The target is a VOC domain-containing protein.

Target sequence: MLDHLTLHVKDIDRSITFYKQALAPLGYIVKAHHEPTLGFGVDDGTLHSDFYVSPIEGLEAEASPVTPVTHIAFLADSQQAVQAFHAAALAAGGRDNGAPGPRPYHPGYYSAFVLDPDGNNIEAVVDWAHSNE

Starting nanobody, numbered sequentially along the chain: QVQLVESGGGLVQAGGSLRLSCAASGFTYPPIISAWYRQAPGKEREWVAAIIWEDGTTRYADSVKGRFTISRDNAKNTVYLQMNSLKPEDTAVYYCNVLTYDRRGTPYIYWGQGTQVTVSA

Modelled complex:
């Protein structure tokens, strides 16, 4: 089980603004403040954050002139949440990388993809839900 | 109950213009974000443009930037898509949607039925 992930970003203010809006339909809020790092987690009454956004700085910024992109999939509770994620992320300045829809990966797999400000591929997915839509 | 009705589609020659409307009714909560998506035959649905209702911030897909303008009329609960310099590649069914909250306060998205836009060479 992953406890948390930290994504290092080129422009912390831009990325924080993006993720606050994009992840809100998935039930995420800011729960941890380790300036300049912010931690996001589901609003569940705990202090636990599982997704952190931190600036690239120091040796990392100088040693890696090309930032590697990654793929992160967030679990969504419904196809509605996937659709809302896609709409919110694009309004926040993301780039469309796959509109909400079924995928051939698994029966019942429904997802959307958005590129974040740094080109990371961010997905919201309903993987195990039976479709009643 | 929230309902969205698109209108303004039709047949137009390349280089022409159309203005799409998306009239909304039945909101319990104010809209947060409205967007236009489109789907051409045999292609996946793609995002076109979005507007944030609170501050009027707009976003556009690269393929339409500089040619399309999204706008809103708060008094009429209507979103518009002004499409200029139309190309045959813009031929699609255009859908509007709105992100708001359902009666439980959960983010919820409502879709229109779609309106056909056909751009002839």
């Amino acid at each position: 089980m992953l406890d948390h992930l930290t994504l290092h970003v080129k422009d912390i203010d831009r990325s924080i603004t993006f993720y606050k809006q994009a992840l809100a339909p998935l039930g995420y809020i800011v729960k941890a403040h380790h300036e300049p790092t912010l931690g996001f987690g589901v609003d569940d009454g705990t202090l636990h954050s599982d997704f952190y956004v931190s600036p690239i700085e120091g040796l990392e910024a100088e040693a890696s002139p090309v930032t590697p992109v990654t793929h992160i999939a967030f679990l969504a509770d419904s196809q509605q949440a996937v659709q809302a994620f896609h709409a919110a992320a694009l309004a926040a300045g993301g780039r469309d990388n796959g509109a909400p829809g079924p995928r051939p990966y698994h029966p019942g797999y429904y997802s959307a993809f958005v590129l974040d400000p740094d080109g990371n591929n961010i997905e919201a997915v309903v993987d195990w839900a039976h479709s009643n839509e | 109950q929230v309902q969205l009705v698109e209108s303004g589609g039709g047949l137009v020659q390349a280089g022409g213009s159309l203005r799409l409307s998306c009239a909304a009714s039945g909101f319990t909560y104010p809209p947060i974000i409205s967007a236009w998506y489109r789907q051409a035959p045999g292609k996946e649905r793609e995002w076109v443009a979005a507007i944030i209702w609170e501050d009027g911030t707009t976003r556009y897909a690269d393929s339409v930037k500089g040619r399309f303008t999204i706008s809103r009329d708060n008094a009429k609960n209507t979103v518009y898509l002004q499409m200029n310099s139309l190309k045959p590649e813009d031929t699609a069914v255009y859908y509007c949607n709105v992100l708001t909250y359902d009666r439980r306060g959960t983010p919820y998205i409502y879709w229109g039925q779609g309106t056909q836009v056909t751009v002839s060479a």

Every structure and every effect on binding described here is a computational prediction, not a measurement.

The first step makes the binder edits I33R, I52M and R59G, and computationally the variant binds very unfavorably compared with the starting design. Originally, I33 in CDR1 rests against the target's helical A88 and A91. In CDR2, I52 touches A91, while R59 hydrogen-bonds to the A91 backbone and lies against A91 and G93. The variant cannot be placed reliably on the target. Bringing a charge to the alanines and removing the R59 side chain are both plausible causes. The starting design remains the working design.

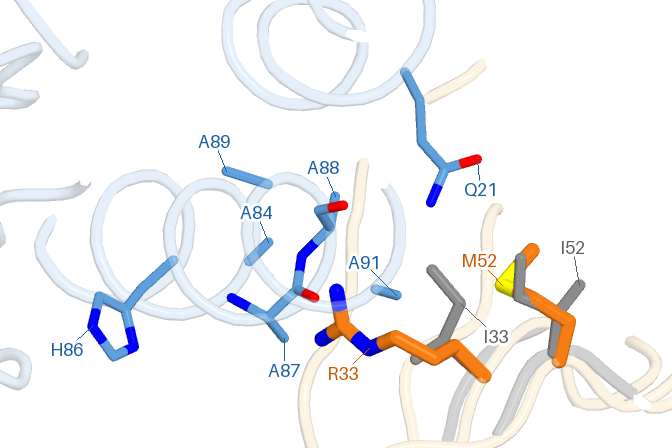
I33R and I52M are overlaid on the earlier pose near target A88 and A91, with old side chains gray, new ones orange and target residues blue. These views use one predicted model apiece and draw its polar contacts as dashes; some don't hold up in repeat predictions, and the text doesn't count them.

With A50F, R59I and I109L, predicted binding falls far short of the working design. The binder's small A50, in CDR2, sits against target A91. I109, in CDR3, touches target Q83 and makes a backbone hydrogen bond to Q80. No dependable arrangement emerges for the variant. Phenylalanine may be too large for the space at 50, and isoleucine cannot supply the side-chain hydrogen bond of R59.

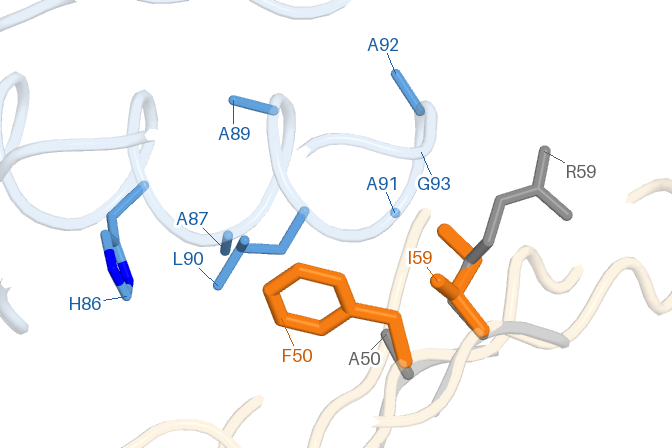
R59I and A50F are overlaid on the earlier pose near target L90, A91 and G93.

The I52Q, Y108H, I109Y variant is predicted to bind much less avidly than the working design. It puts a polar amide where binder I52 meets the methyl group of target A91, and changes the CDR3 residues that lie against target Q80 and Q83. Its placement is uncertain, so the new contacts are unknown, and the loss cannot be assigned to any one edit.

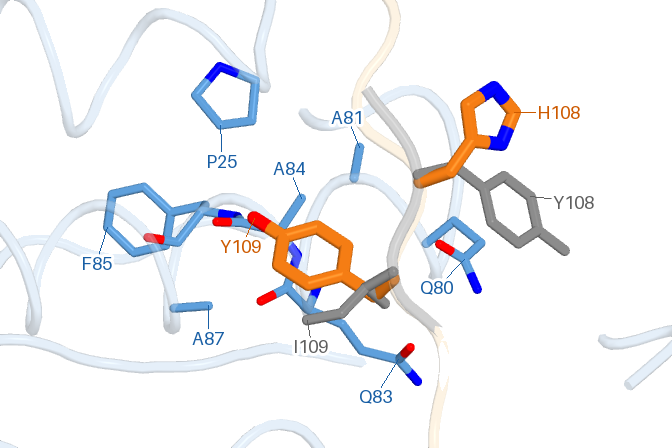
I109Y and Y108H are overlaid on the earlier pose near target Q80, Q83 and A84.

Next come I33R, L99T and Y108L, and the computed binding compares very unfavorably with the working design. Binder L99, in CDR3, covers target A84, and threonine is shorter and more polar. Y108 gives up the ring that meets Q80. Again the complex is poorly defined. Arginine at 33 has now appeared in both this step and the first, which casts suspicion on it without isolating it.

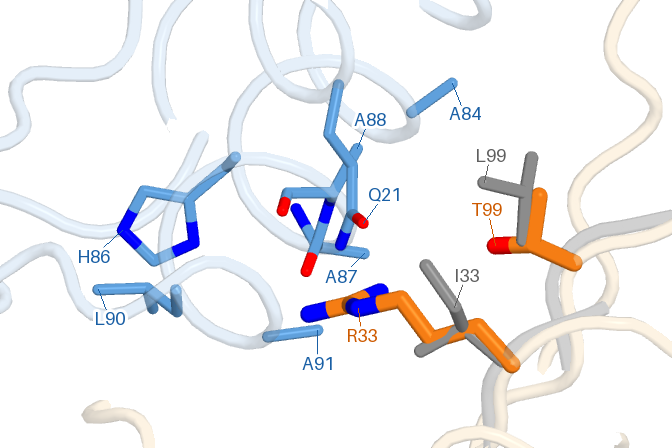
I33R and L99T are overlaid on the earlier pose near target A84, A88 and A91.

The R59S, P107L, I109E variant greatly underperforms the working design in predicted binding. Binder P107 lies against target P25, and its ring also restrains the CDR3 backbone. Leucine lifts that restraint, serine probably cannot reach the A91 backbone as R59 does, and glutamate puts a charge beside target Q83. Any of these could matter, but there is no trustworthy model to choose among them.

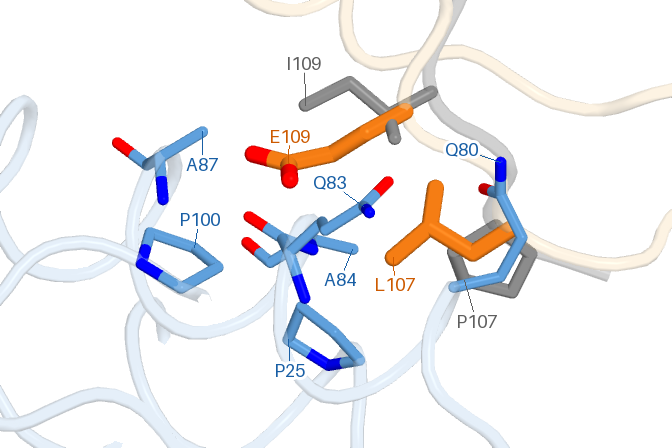
I109E and P107L are overlaid on the earlier pose near target P25, Q80 and Q83.

A binder carrying I33V, R59K and L99F is expected to bind far less avidly than the working design, and it finds no well-defined position on the target. Each edit keeps its chemical class while changing shape. Valine has less reach toward target A88 and A91, lysine lacks the flat guanidinium group of the arginine beside A91, and phenylalanine adds bulk over A84. The inference is that shape matters here as well as charge and hydrophobicity.

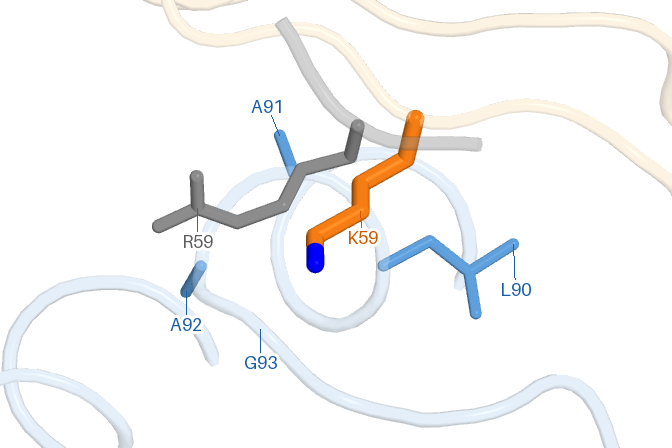
R59K is shown with target L90, A91, A92 and G93.

Computationally, the combination of L99V, P107L and Y108W binds far worse than the working design. All are in CDR3, at residues that touch target A84, P25 and Q80 respectively. Shrinking the first while enlarging the others may distort the loop, though the variant's geometry is too uncertain to confirm this.

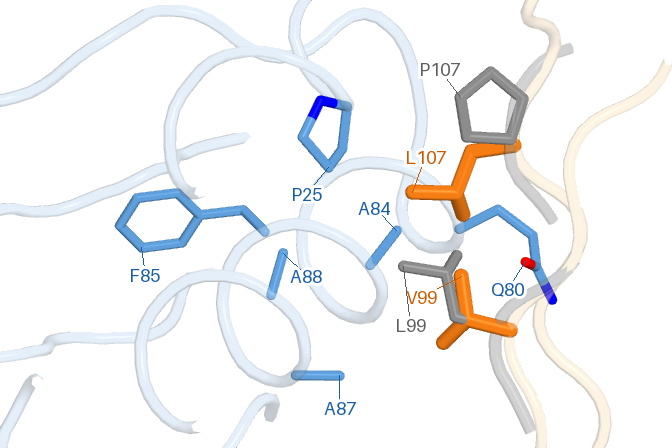
P107L and L99V are overlaid on the earlier pose near target P25 and A84.

For P107M, Y108T and I109Q, modelled binding again lags far behind the working design. The binder stretch facing target P25, Q80 and Q83 loses its rigid proline and becomes more polar, and no reliable complex results. None of the edits tried so far is carried forward.

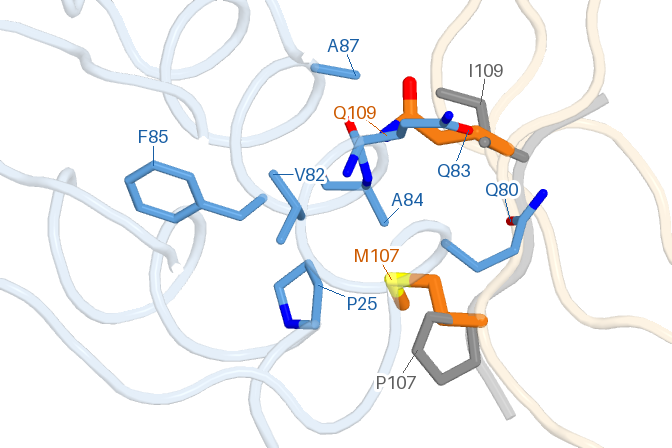
I109Q and P107M are overlaid on the earlier pose near target P25, Q80 and Q83.

The single edit Y108I gives a variant predicted to bind more avidly than the working design. Where tyrosine lay against target Q80, isoleucine only grazes it. The gains appear nearby, as binder Y101 now meets target P25 and binder P107 reaches A84. The benefit therefore seems indirect, perhaps from CDR3 settling differently against the helices. This variant becomes the working design.

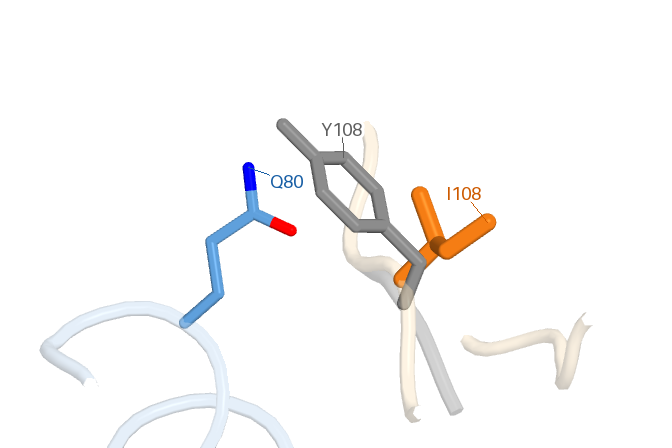
Y108I is shown with target Q80.

With L99W added, the computed binding is much weaker than that of the working design. Leucine fits against target A84, whereas the tryptophan variant has no dependable placement. Because this edit stands alone, the loss belongs to position 99. The large indole probably cannot fit against the helix without pushing the binder away, and leucine stays.

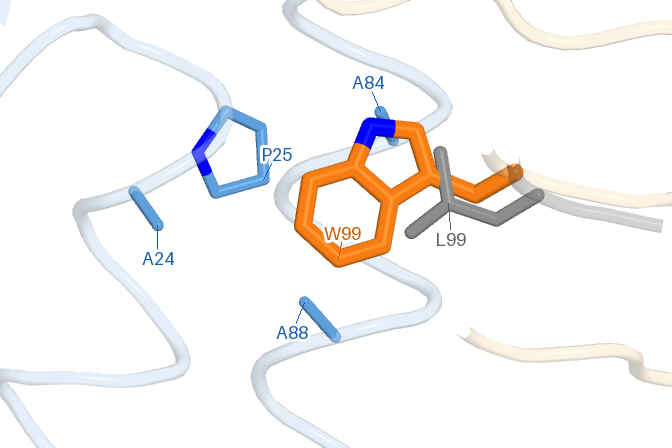
L99W is shown with target A24, P25, A84 and A88.

The I108G variant's predicted binding falls far below that of the working design. The faint contact with target Q80 disappears and the whole binder shifts. Its I33 trades target A88 for A87, and its framework Y37 loses both its hydrogen bond and its close fit with H86. New contacts from binder W47 to H86 and from E44 to P102 do not compensate. Glycine may make CDR3 too flexible, which suggests that a residue with little target contact can still support the interface. The edit is dropped.

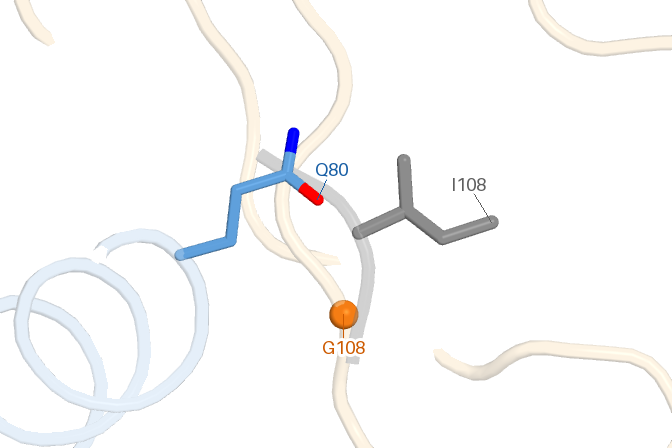
I108G is shown with target Q80.

The R59M, Y101I, I109W variant is expected to bind much less avidly than the working design. Methionine cannot donate the hydrogen bond that R59 gives to target A91. Isoleucine removes the Y101 ring from target P25, and tryptophan may crowd the spot where I109 now touches Q83 and A84. The variant cannot be positioned with confidence, so these remain possibilities, and it is set aside.

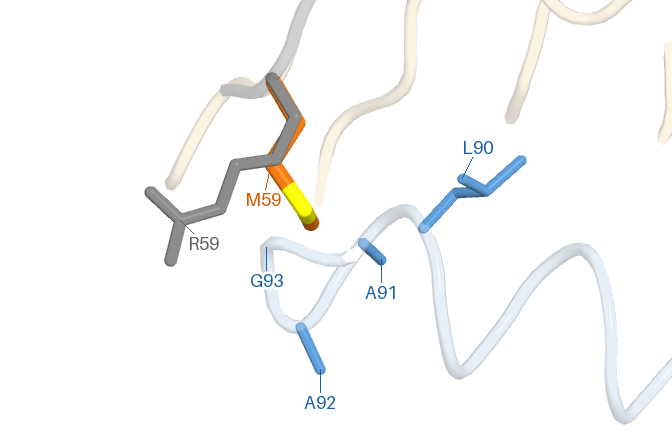
R59M is overlaid on the earlier pose near target L90, A91 and G93.

Computationally, I109T alone binds very unfavorably compared with the working design. Threonine keeps the contacts with target Q83 and A84 and even adds a hydrogen bond to Q83, while binder A50 loses touch with A91. The contacts do not fully explain so large a drop. A hydrogen bond that merely replaces bonds to water may be worth less than the nonpolar surface given up. Isoleucine is retained.

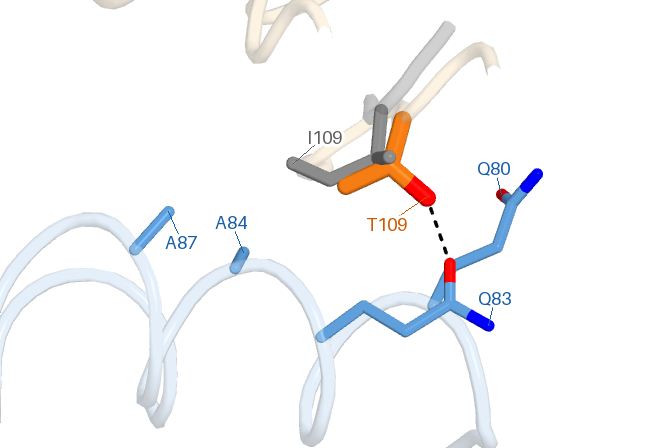
I109T is shown with target Q80, Q83, A84 and A87.

With I33L, L99A and Y101L, predicted binding trails the working design by a wide margin. These edits reshape the side chain on target A88 and A91, shorten the one on A84, and remove the ring on P25. No reliable complex is obtained. Thinner coverage of this nonpolar surface is a reasonable guess at the cause, and none of the edits is kept.

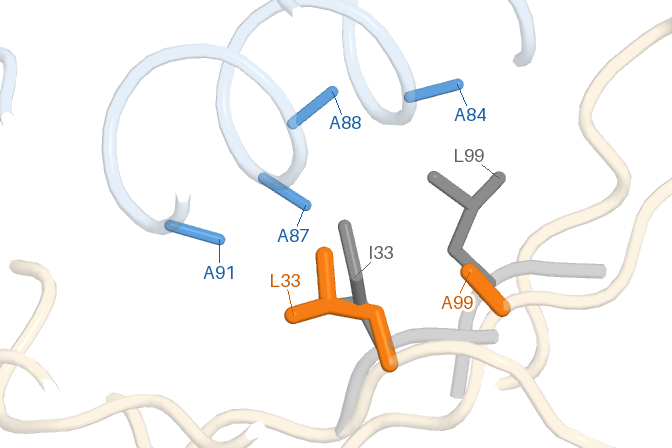
I33L and L99A are overlaid on the earlier pose near target A84, A88 and A91.

The P30D, I32E, I108Y variant is predicted to bind more avidly than the working design, and it takes its place. Binder positions 30 and 32, in CDR1, make no lasting target contact before or after, and the restored tyrosine only brushes Q80, as isoleucine did. Binder I33 gains target Q21 and binder Y101 gains A24, while a salt bridge between binder D62 and target R95 is lost. The acidic residues may alter the shape of CDR1 or its long-range electrostatics, but no single edit can be credited.

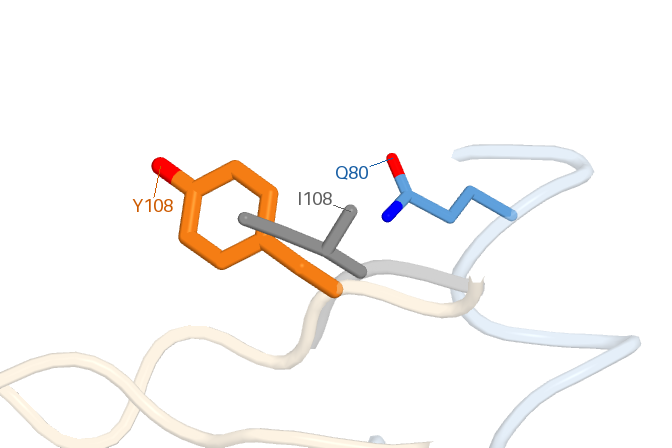
I108Y is shown with target Q80.

This is the best design overall, with a confidently modelled interface and far better predicted binding than the start. Since position 108 is tyrosine again, it differs from the start only by P30D and I32E, so that gain belongs to the pair.

Final sequence: QVQLVESGGGLVQAGGSLRLSCAASGFTYDPEISAWYRQAPGKEREWVAAIIWEDGTTRYADSVKGRFTISRDNAKNTVYLQMNSLKPEDTAVYYCNVLTYDRRGTPYIYWGQGTQVTVSA

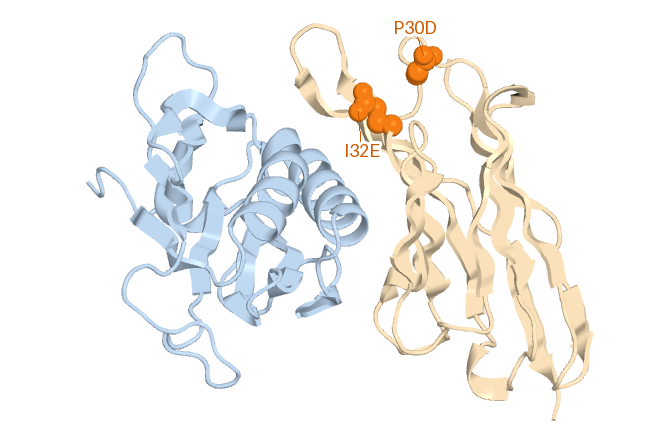
The final complex is shown with the target pale blue, the binder pale orange and the side chains that differ from the start as orange spheres.

The predictions favor a binder that covers the target's alanine-rich helical surface with closely fitting nonpolar side chains. Binder I33 meets target Q21, A88 and A91, the small A50 meets A91, and L99 covers A84 and A88. The rings of Y101 and P107 flank target P25, and I109 lies along Q80 and Q83. Hydrogen bonds surround this patch, from binder R59 to the A91 backbone, Y37 to H86, W111 to Q83, and the W47 backbone to D96. The W47 side chain also rests on L90.

The clearest things to avoid, each predicted from a single edit, are tryptophan at 99, glycine at 108 and threonine at 109. Every variant replacing I33, R59 or P107 also fares much worse, although always in company with other edits. The predictions thus favor keeping the central contacts, holding tyrosine or isoleucine at 108, and placing the acidic pair at 30 and 32, just outside the interface.